# Mutating a minibinder against a YpoC-like protein

The target was a YpoC-like domain-containing protein from Bacillaceae. Its binding site was a helical surface where lysines and arginines mixed with glutamates and hydrophobic side chains.

Target sequence: MQVSERLQHEFFYLDSLTPADFFPEENRFYLGIDESMPWKNEKEAVIQIVHEWQPYLKELTGLFKERKNKETKPLMVKGISLFIRLLFWSNNEPTDLKNLQEKLVLFEAKPVNIVERLQFLMQRPTLYHSFIQLSELMIEQEKIFYKYMVMKKRVNRT

The 92-residue starting minibinder: SEAVDAGLPPEARKRAKENRARWLFLRNALKNYMEESGPSTAGLADELQRQLDAIEALLANAGSDNDEIERMLDAAEDVLEAFFDQIFAGRQ

Predicted starting complex, target first:
């Protein structure tokens, strides 16, 4: 499948996989093939992404425990794609890898120091420390999302 | 689960799915902040958990009244908001 300019990023070219395999909803949307916008239904989207992460978390835990770091690369790339999607969809936006840093700076609902932390993950994805950071970022962003949604809803009700 | 809904009309199935999603949001919000709870919030956390358990029991029962479930979800949302207000009130 053709890859949209908004999703061009070298990190997501892995063996035969392309950004279209990691961000299929955004790619179809950006190419005009599909009008579906799941990032606009953020409550369901966040639950789905966190659920999708769980089997990767389990498999990665096992691989790192067995010190099979090189075998973790495809799963870490997938996990990082899930985190990026979680972050963007939590903020009601489709993933934009071309303008990633600019978007991360602008987002309201985000972990502290997210730009530097995500850069490290993408530079060193097979370190055990990178897996710990990814796992923490998934947890942090989920907590941020629920706080943001609960506090936003209260303001609208008063 | 989806199996519980199989005998419902399509419109009622949609409401039931939406109500499960609302319940799951509330449960996850509480779960994500349980470790942040202290003495001032323990009563709210316990109350919310009790309400979520009651809603879950109704969601597990085919033919449960969606209007009642939705009223219970509204009440649980109020308790969750009070819980979050208390957790973050001391962060001044």
């Amino acid at each position: 499948m053709q890859v949209s300019e908004r999703l061009q990023h070298e990190f997501f070219y892995l063996d035969s996989l392309t950004p279209a395999d990691f961000f299929p909803e955004e790619n179809r949307f950006y190419l005009g093939i599909d009008e579906s916008m799941p990032w606009k239904n953020e409550k369901e989207a966040v639950i789905q992404i966190v659920h999708e992460w769980q089997p990767y978390l389990k498999e990665l835990t096992g691989l790192f425990k067995e010190r099979k770091n090189k075998e973790t690369k495809p799963l870490m790339v997938k996990g990082i794609s899930l985190f990026i999607r979680l972050l963007f969809w939590s903020n009601n936006e489709p993933t934009d890898l071309k303008n990633l840093q600019e978007k991360l700076v602008l987002f309201e609902a985000k972990p502290v120091n997210i730009v530097e932390r995500l850069q490290f993950l993408m530079q060193r994805p097979t370190l055990y420390h990178s897996f710990i950071q990814l796992s923490e970022l998934m947890i942090e962003q989920e907590k941020i999302f629920y706080k943001y949604m609960v506090m936003k809803k209260r303001v609208n009700r008063t | 689960s989806e199996a519980v809904d199989a005998g419902l009309p399509p419109e009622a199935r949609k409401r039931a799915k939406e109500n499960r999603a609302r319940w799951l949001f509330l449960r996850n919000a509480l779960k994500n902040y349980m470790e942040e709870s202290g003495p001032s919030t323990a009563g709210l956390a316990d109350e919310l958990q009790r309400q979520l358990d009651a809603i879950e029991a109704l969601l597990a029962n085919a033919g449960s009244d969606n209007d009642e479930i939705e009223r219970m979800l509204d009440a649980a949302e109020d308790v969750l908001e009070a819980f979050f207000d208390q957790i973050f009130a001391g962060r001044q």

The binder faced the site with its second and fourth helices. Each variant was built on, and compared with, the best design so far, called the template. All structures and changes in binding described here were computed by a model, and none was measured.

## Tyrosine 33 to glutamate, phenylalanine 88 to tyrosine

Mutating tyrosine 33 to glutamate and phenylalanine 88 to tyrosine sharply decreased predicted affinity. In the template, Tyr33 on helix 2 hydrogen-bonded to the backbone of target Lys143 and lay against that lysine and Lys147, which Phe88 on helix 4 also touched. The variant could not be placed reliably on the target, and neither mutation could be blamed individually.

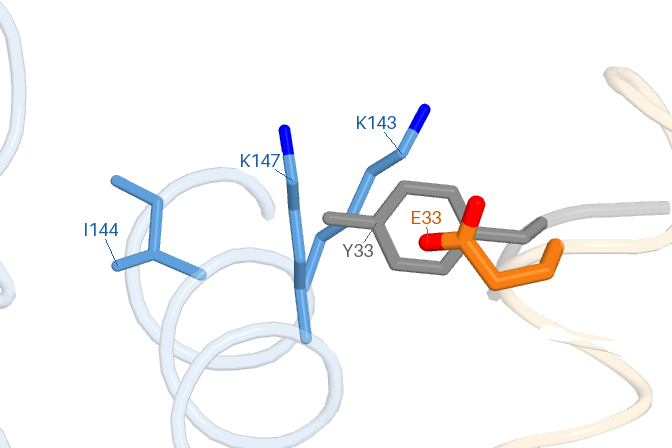
Tyrosine 33 to glutamate, with the old side chain in gray, the new one in orange, and target Lys143, Ile144 and Lys147 in blue. Each close-up shows one of several predicted models, with close polar atoms joined by dashes; only those that persist from model to model count as bonds in the text.

## Asparagine 32 to alanine

The variant changing asparagine 32 to alanine ranked far better and became the template. On helix 2, Asn32 had rested against target Glu142 and Lys143, whereas alanine met Tyr146. Binder Phe25 also gained contact with target Phe145, and binder Phe84 with Tyr146, although Tyr33 lost its contact with target Lys147. Removing the polar amide may have let the binder settle more favorably around the target's aromatic rings.

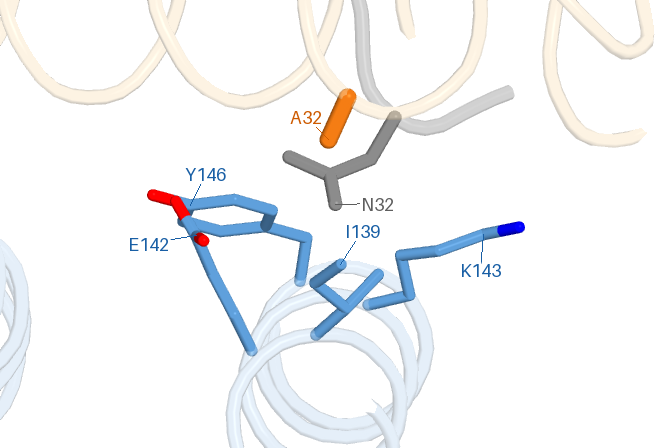
Asparagine 32 to alanine beside target Ile139, Glu142, Lys143 and Tyr146.

## Lysine 17 to arginine, glutamate 36 to aspartate

Changing lysine 17 to arginine and glutamate 36 to aspartate was predicted to be harmless but no help, so the template stayed. Lys17 had no consistent partner, and arginine only grazed target Glu44. Farther along helix 2, the shorter Asp36 kept the salt bridge to target Lys143. Both mutations preserved charge, which probably explains the unchanged ranking.

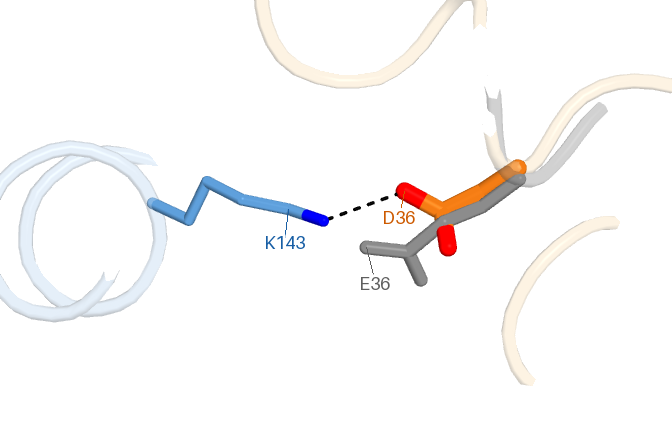
Glutamate 36 to aspartate next to target Lys143.

## Asparagine 28 to methionine, alanine 29 to leucine

Together, asparagine 28 to methionine and alanine 29 to leucine had a strongly negative predicted effect. Both original helix 2 residues sat against target Tyr146, and the model found no dependable arrangement for the mutated complex. Extra bulk may have crowded the tyrosine ring, though this pair alone could not show which mutation mattered.

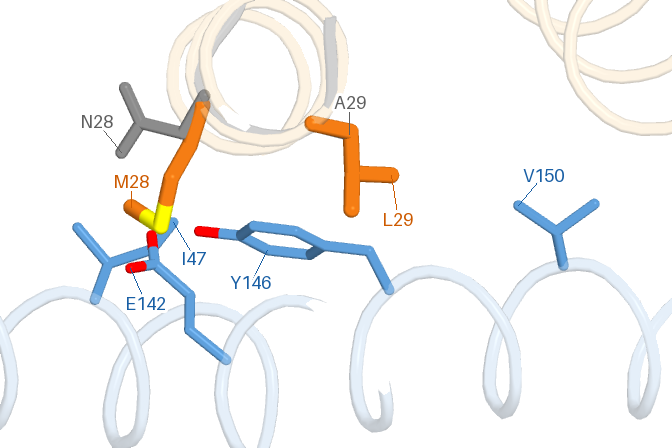
Asparagine 28 to methionine and alanine 29 to leucine, overlaid on the template's pose, with target Ile47, Glu142, Tyr146 and Val150.

## Tyrosine 33 to tryptophan

Predicted affinity decreased steeply on mutating tyrosine 33 to tryptophan. Like tyrosine, the larger ring leaned on target Lys143 and hydrogen-bonded to its backbone, so the contacts did not explain the loss.

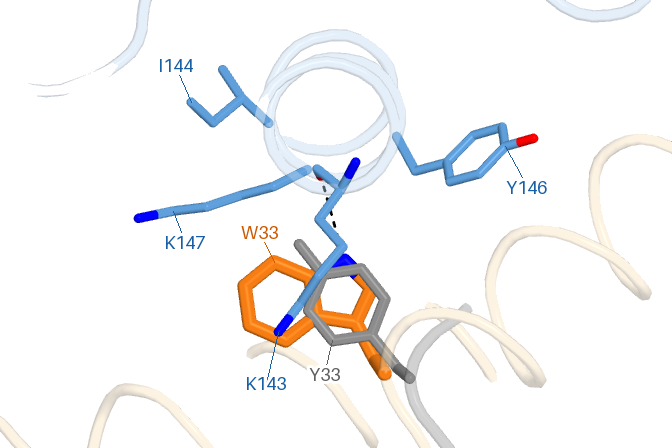
Tyrosine 33 to tryptophan among target Lys143, Ile144, Tyr146 and Lys147.

## Tyrosine 33 to isoleucine

Mutating tyrosine 33 to isoleucine was predicted to be very harmful. No trustworthy bound structure emerged. Isoleucine is shorter than tyrosine and its side chain cannot donate a hydrogen bond, so losing the link to the backbone of target Lys143 may have contributed.

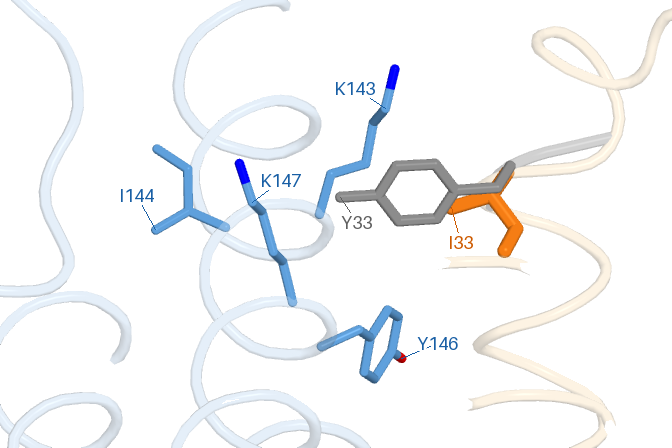
Tyrosine 33 to isoleucine, superimposed on the template's pose, with target Lys143, Ile144, Tyr146 and Lys147.

## Tyrosine 33 to tryptophan, phenylalanine 88 to aspartate

Combining tyrosine 33 to tryptophan with phenylalanine 88 to aspartate increased predicted affinity, and both were carried forward. Trp33 kept the packing and backbone hydrogen bond at target Lys143 and also reached Lys147. Phe88 had lain against target Lys147 and Met151, while Asp88 formed a salt bridge with that lysine. The gain came despite binder Arg22 and Arg91 now sitting near like charges, target Lys153 and Lys147 respectively.

Because tryptophan alone had ranked far worse, Asp88 made the difference in that background, plausibly by pairing with Lys147 and holding it beside the new ring. Aspartate was never tried alongside Tyr33.

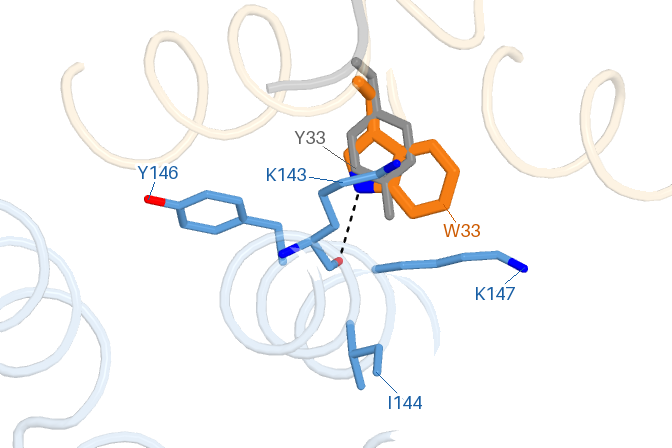
Tyrosine 33 to tryptophan in the double variant, near target Lys143, Ile144, Tyr146 and Lys147.

## Methionine 72 to arginine, phenylalanine 84 to leucine

A variant with methionine 72 to arginine and phenylalanine 84 to leucine, both on helix 4, ranked much worse. Position 72 made no lasting contact in either form. Phe84 had spanned target Lys147, Val150 and Met151, but leucine reached only Val150, which binder Phe25 no longer touched. The lost ring seemed the likelier cause, although an indirect effect of Arg72 remained possible.

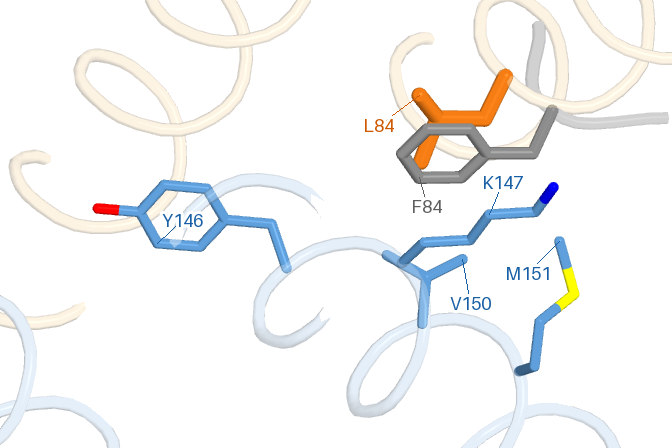
Phenylalanine 84 to leucine facing target Tyr146, Lys147, Val150 and Met151.

## Alanine 21 to valine, arginine 22 to glutamate

The predicted effect of alanine 21 to valine with arginine 22 to glutamate was positive, making this variant the template. Ala21 had only brushed target Glu44, whereas the larger valine nestled against Lys43 and Glu44. Arg22 had been close to the positive target Lys153, while Glu22 lay along target Lys43 and formed a salt bridge with it. Binder Lys17 also paired with target Glu44. Fuller packing and better charge matching could both have helped this part of helix 2, but they were not tested separately.

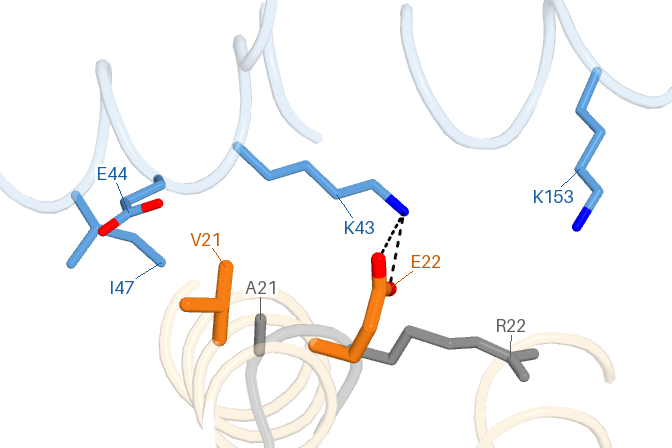
Alanine 21 to valine and arginine 22 to glutamate, with target Lys43, Glu44, Ile47 and Lys153.

## Aspartate 88 to tryptophan

Changing aspartate 88 to tryptophan decreased predicted affinity. The ring rested on target Lys147 but could not replace the salt bridge. With Trp33 present, aspartate had now outranked both phenylalanine and tryptophan, suggesting that this lysine was better served by an opposite charge than by another ring.

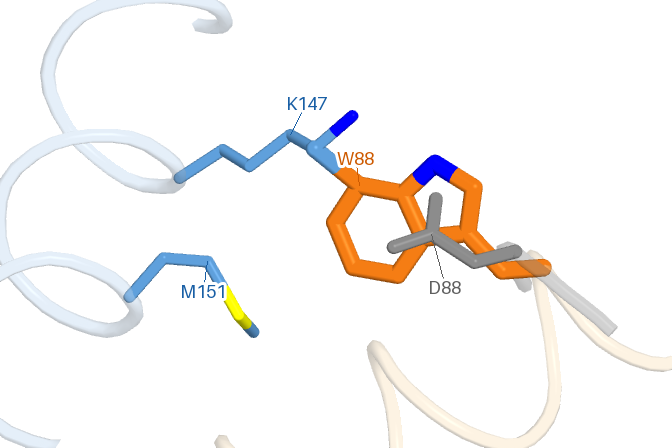
Aspartate 88 to tryptophan beside target Lys147 and Met151.

## Glutamate 81 to lysine, phenylalanine 84 to asparagine

Glutamate 81 to lysine plus phenylalanine 84 to asparagine was predicted to be highly harmful. Glu81 had formed a salt bridge with target Arg154, and lysine put a positive charge there instead. Binder Asp85 lost its bridge to the same arginine. Phe84 had covered target Tyr146, Lys147, Val150 and Met151, of which the small, polar asparagine retained only Val150.

On helix 2, Trp33 left target Lys143 for Tyr146 and Val150, while binder Glu35 paired with Lys143. Repulsion and lost packing may both have driven this rearrangement.

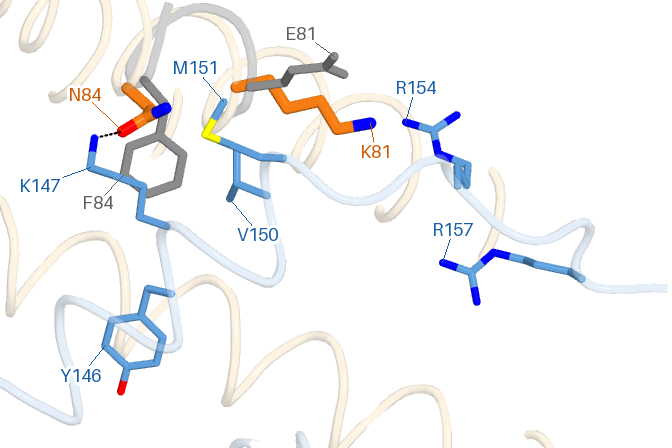
Glutamate 81 to lysine and phenylalanine 84 to asparagine, opposite target Tyr146, Lys147, Val150, Met151, Arg154 and Arg157.

## Leucine 24 to phenylalanine

Predicted affinity was essentially unchanged by leucine 24 to phenylalanine, and the template kept leucine. The ring turned a glancing contact between helix 2 and target Ile47 into fuller packing, but covering that residue apparently added little.

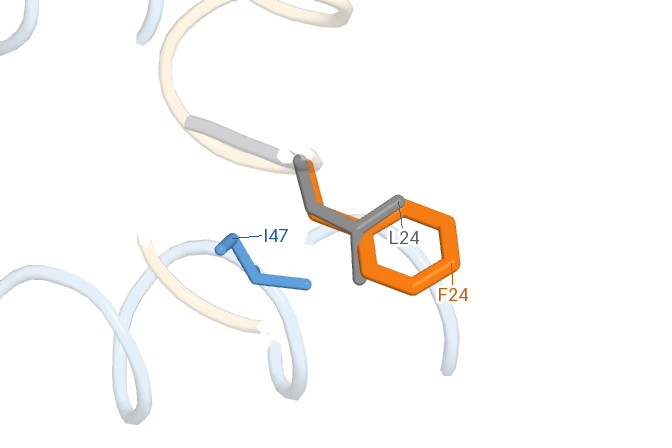
Leucine 24 to phenylalanine next to target Ile47.

## Leucine 24 to valine, tryptophan 33 to aspartate

Pairing leucine 24 to valine with tryptophan 33 to aspartate had a negative predicted effect. Val24 sat against target Ile47, but Asp33 hardly reached target Lys143, giving up the backbone hydrogen bond and the packing along Lys143 and Lys147. Binder Phe84 lost target Met151, while binder Asp74 gained a salt bridge to target Lys153. Aspartate may have been too short to exploit the nearby lysines, though its effect was not isolated.

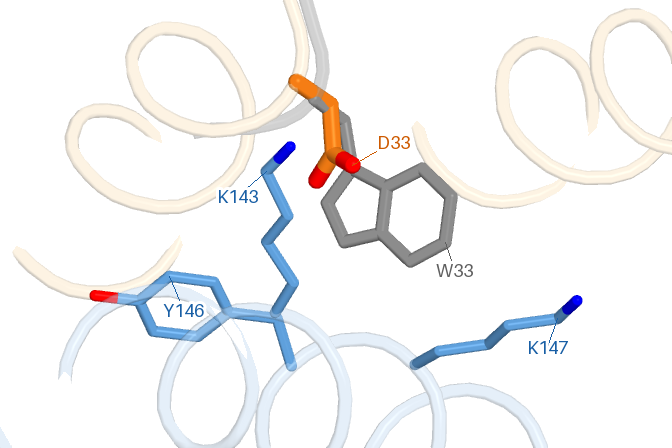
Tryptophan 33 to aspartate near target Lys143, Tyr146 and Lys147.

## Phenylalanine 84 to methionine

With phenylalanine 84 mutated to methionine, the design ranked worse. Methionine held on to target Tyr146 and Lys147 but not Val150 or Met151, and binder Leu80 also lost Val150. A new salt bridge from binder Asp74 to target Lys153 did not compensate, nor did binder Arg91 parting from Lys147. A flexible chain probably covered this hydrophobic patch less well than a broad ring.

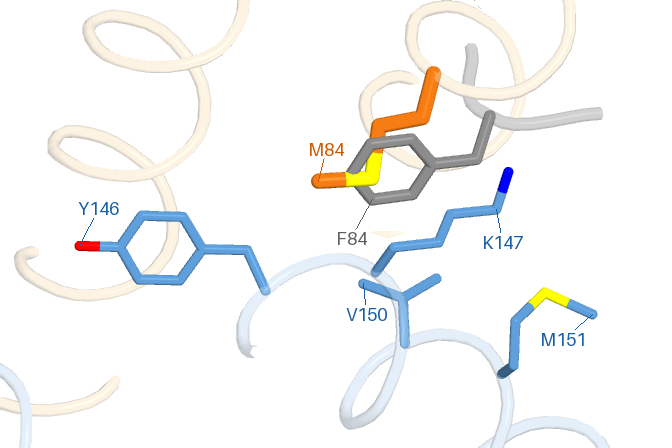
Phenylalanine 84 to methionine with target Tyr146, Lys147, Val150 and Met151.

## Alanine 29 to leucine

On its own, alanine 29 to leucine caused a large decrease in predicted affinity. Leucine still touched target Tyr146, but binder Val21 lost target Lys43, and binder Glu81 lost both its packing against target Val150 and its salt bridge with Arg154. Losses on both helices suggested that the larger side chain acted as a wedge where only a small one fitted.

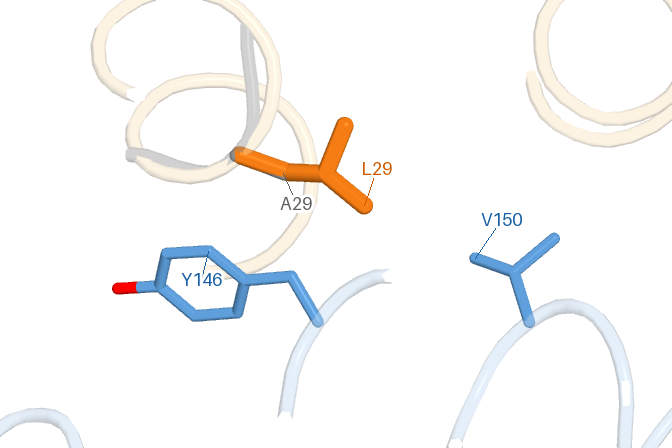
Alanine 29 to leucine beside target Tyr146 and Val150.

## Alanine 32 to isoleucine, aspartate 85 to glutamate

The variant carrying alanine 32 to isoleucine and aspartate 85 to glutamate ranked about level with the template and was not kept. Isoleucine added target Ile139, Glu142 and Lys143 to the existing Tyr146 contact, and Glu85 preserved the salt bridge to target Arg154. Position 32 seemed to have room, so alanine's advantage over asparagine may have owed more to its nonpolar character than to its size.

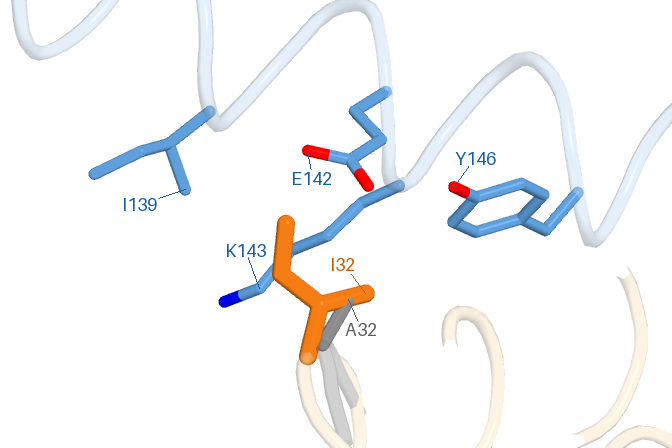
Alanine 32 to isoleucine among target Ile139, Glu142, Lys143 and Tyr146.

## Asparagine 28 to phenylalanine

Mutating asparagine 28 to phenylalanine had a neutral predicted effect, leaving the template in place. The ring kept the contact with target Tyr146 and extended to Ile47. As at binder position 24, more contact with Ile47 brought no clear reward.

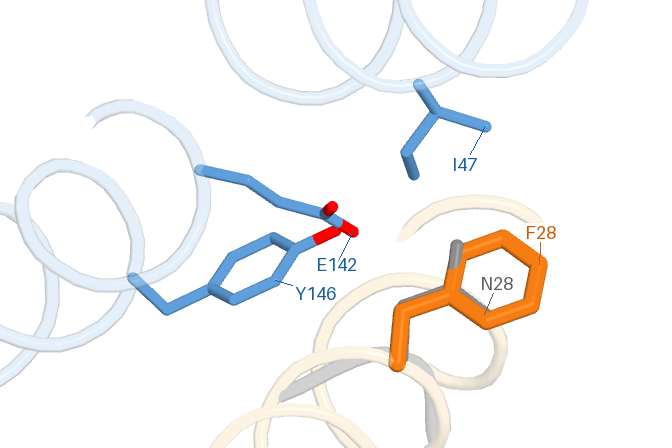
Asparagine 28 to phenylalanine near target Ile47, Glu142 and Tyr146.

## The best design

The top-ranked sequence: SEAVDAGLPPEARKRAKENRVEWLFLRNALKAWMEESGPSTAGLADELQRQLDAIEALLANAGSDNDEIERMLDAAEDVLEAFFDQIDAGRQ

This design carried alanine 21 to valine, arginine 22 to glutamate, asparagine 32 to alanine, tyrosine 33 to tryptophan and phenylalanine 88 to aspartate. It ranked far better than the start, and its interface was predicted with confidence.

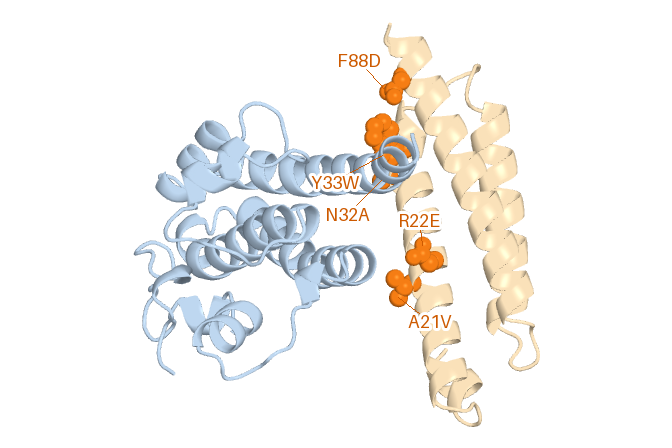
The whole final complex, with the target in pale blue, the binder in pale orange and side chains that differ from the start as orange spheres.

## What this target wants from a binder

The predictions favored a hydrophobic center around target Tyr146 and Val150. Binder Phe84 covered it, and every variant replacing that ring ranked lower. Binder Phe25 also packed broadly there, though it was never varied. On helix 2, position 29 favored a small side chain and position 32 a nonpolar one. Position 33 did best with an aromatic hydrogen-bond donor for the backbone of target Lys143, with tryptophan favored only alongside Asp88.

Around that center, the predictions favored complementary charges: binder Glu22 with target Lys43, Glu36 with Lys143, Asp88 with Lys147, Glu81 and Asp85 with Arg154, and Lys17 with Glu44. Binder Val21, which arrived together with Glu22, added packing at target Lys43 and Glu44.

The predictions argued against bulk at binder position 29, giving up the rings at 33 or 84, and trading away the acid at 88. A positive charge facing target Arg154 was also suspect, though never tested alone. Larger hydrophobic side chains at binder positions 24, 28 and 32 were tolerated, but their added contact did not raise predicted affinity.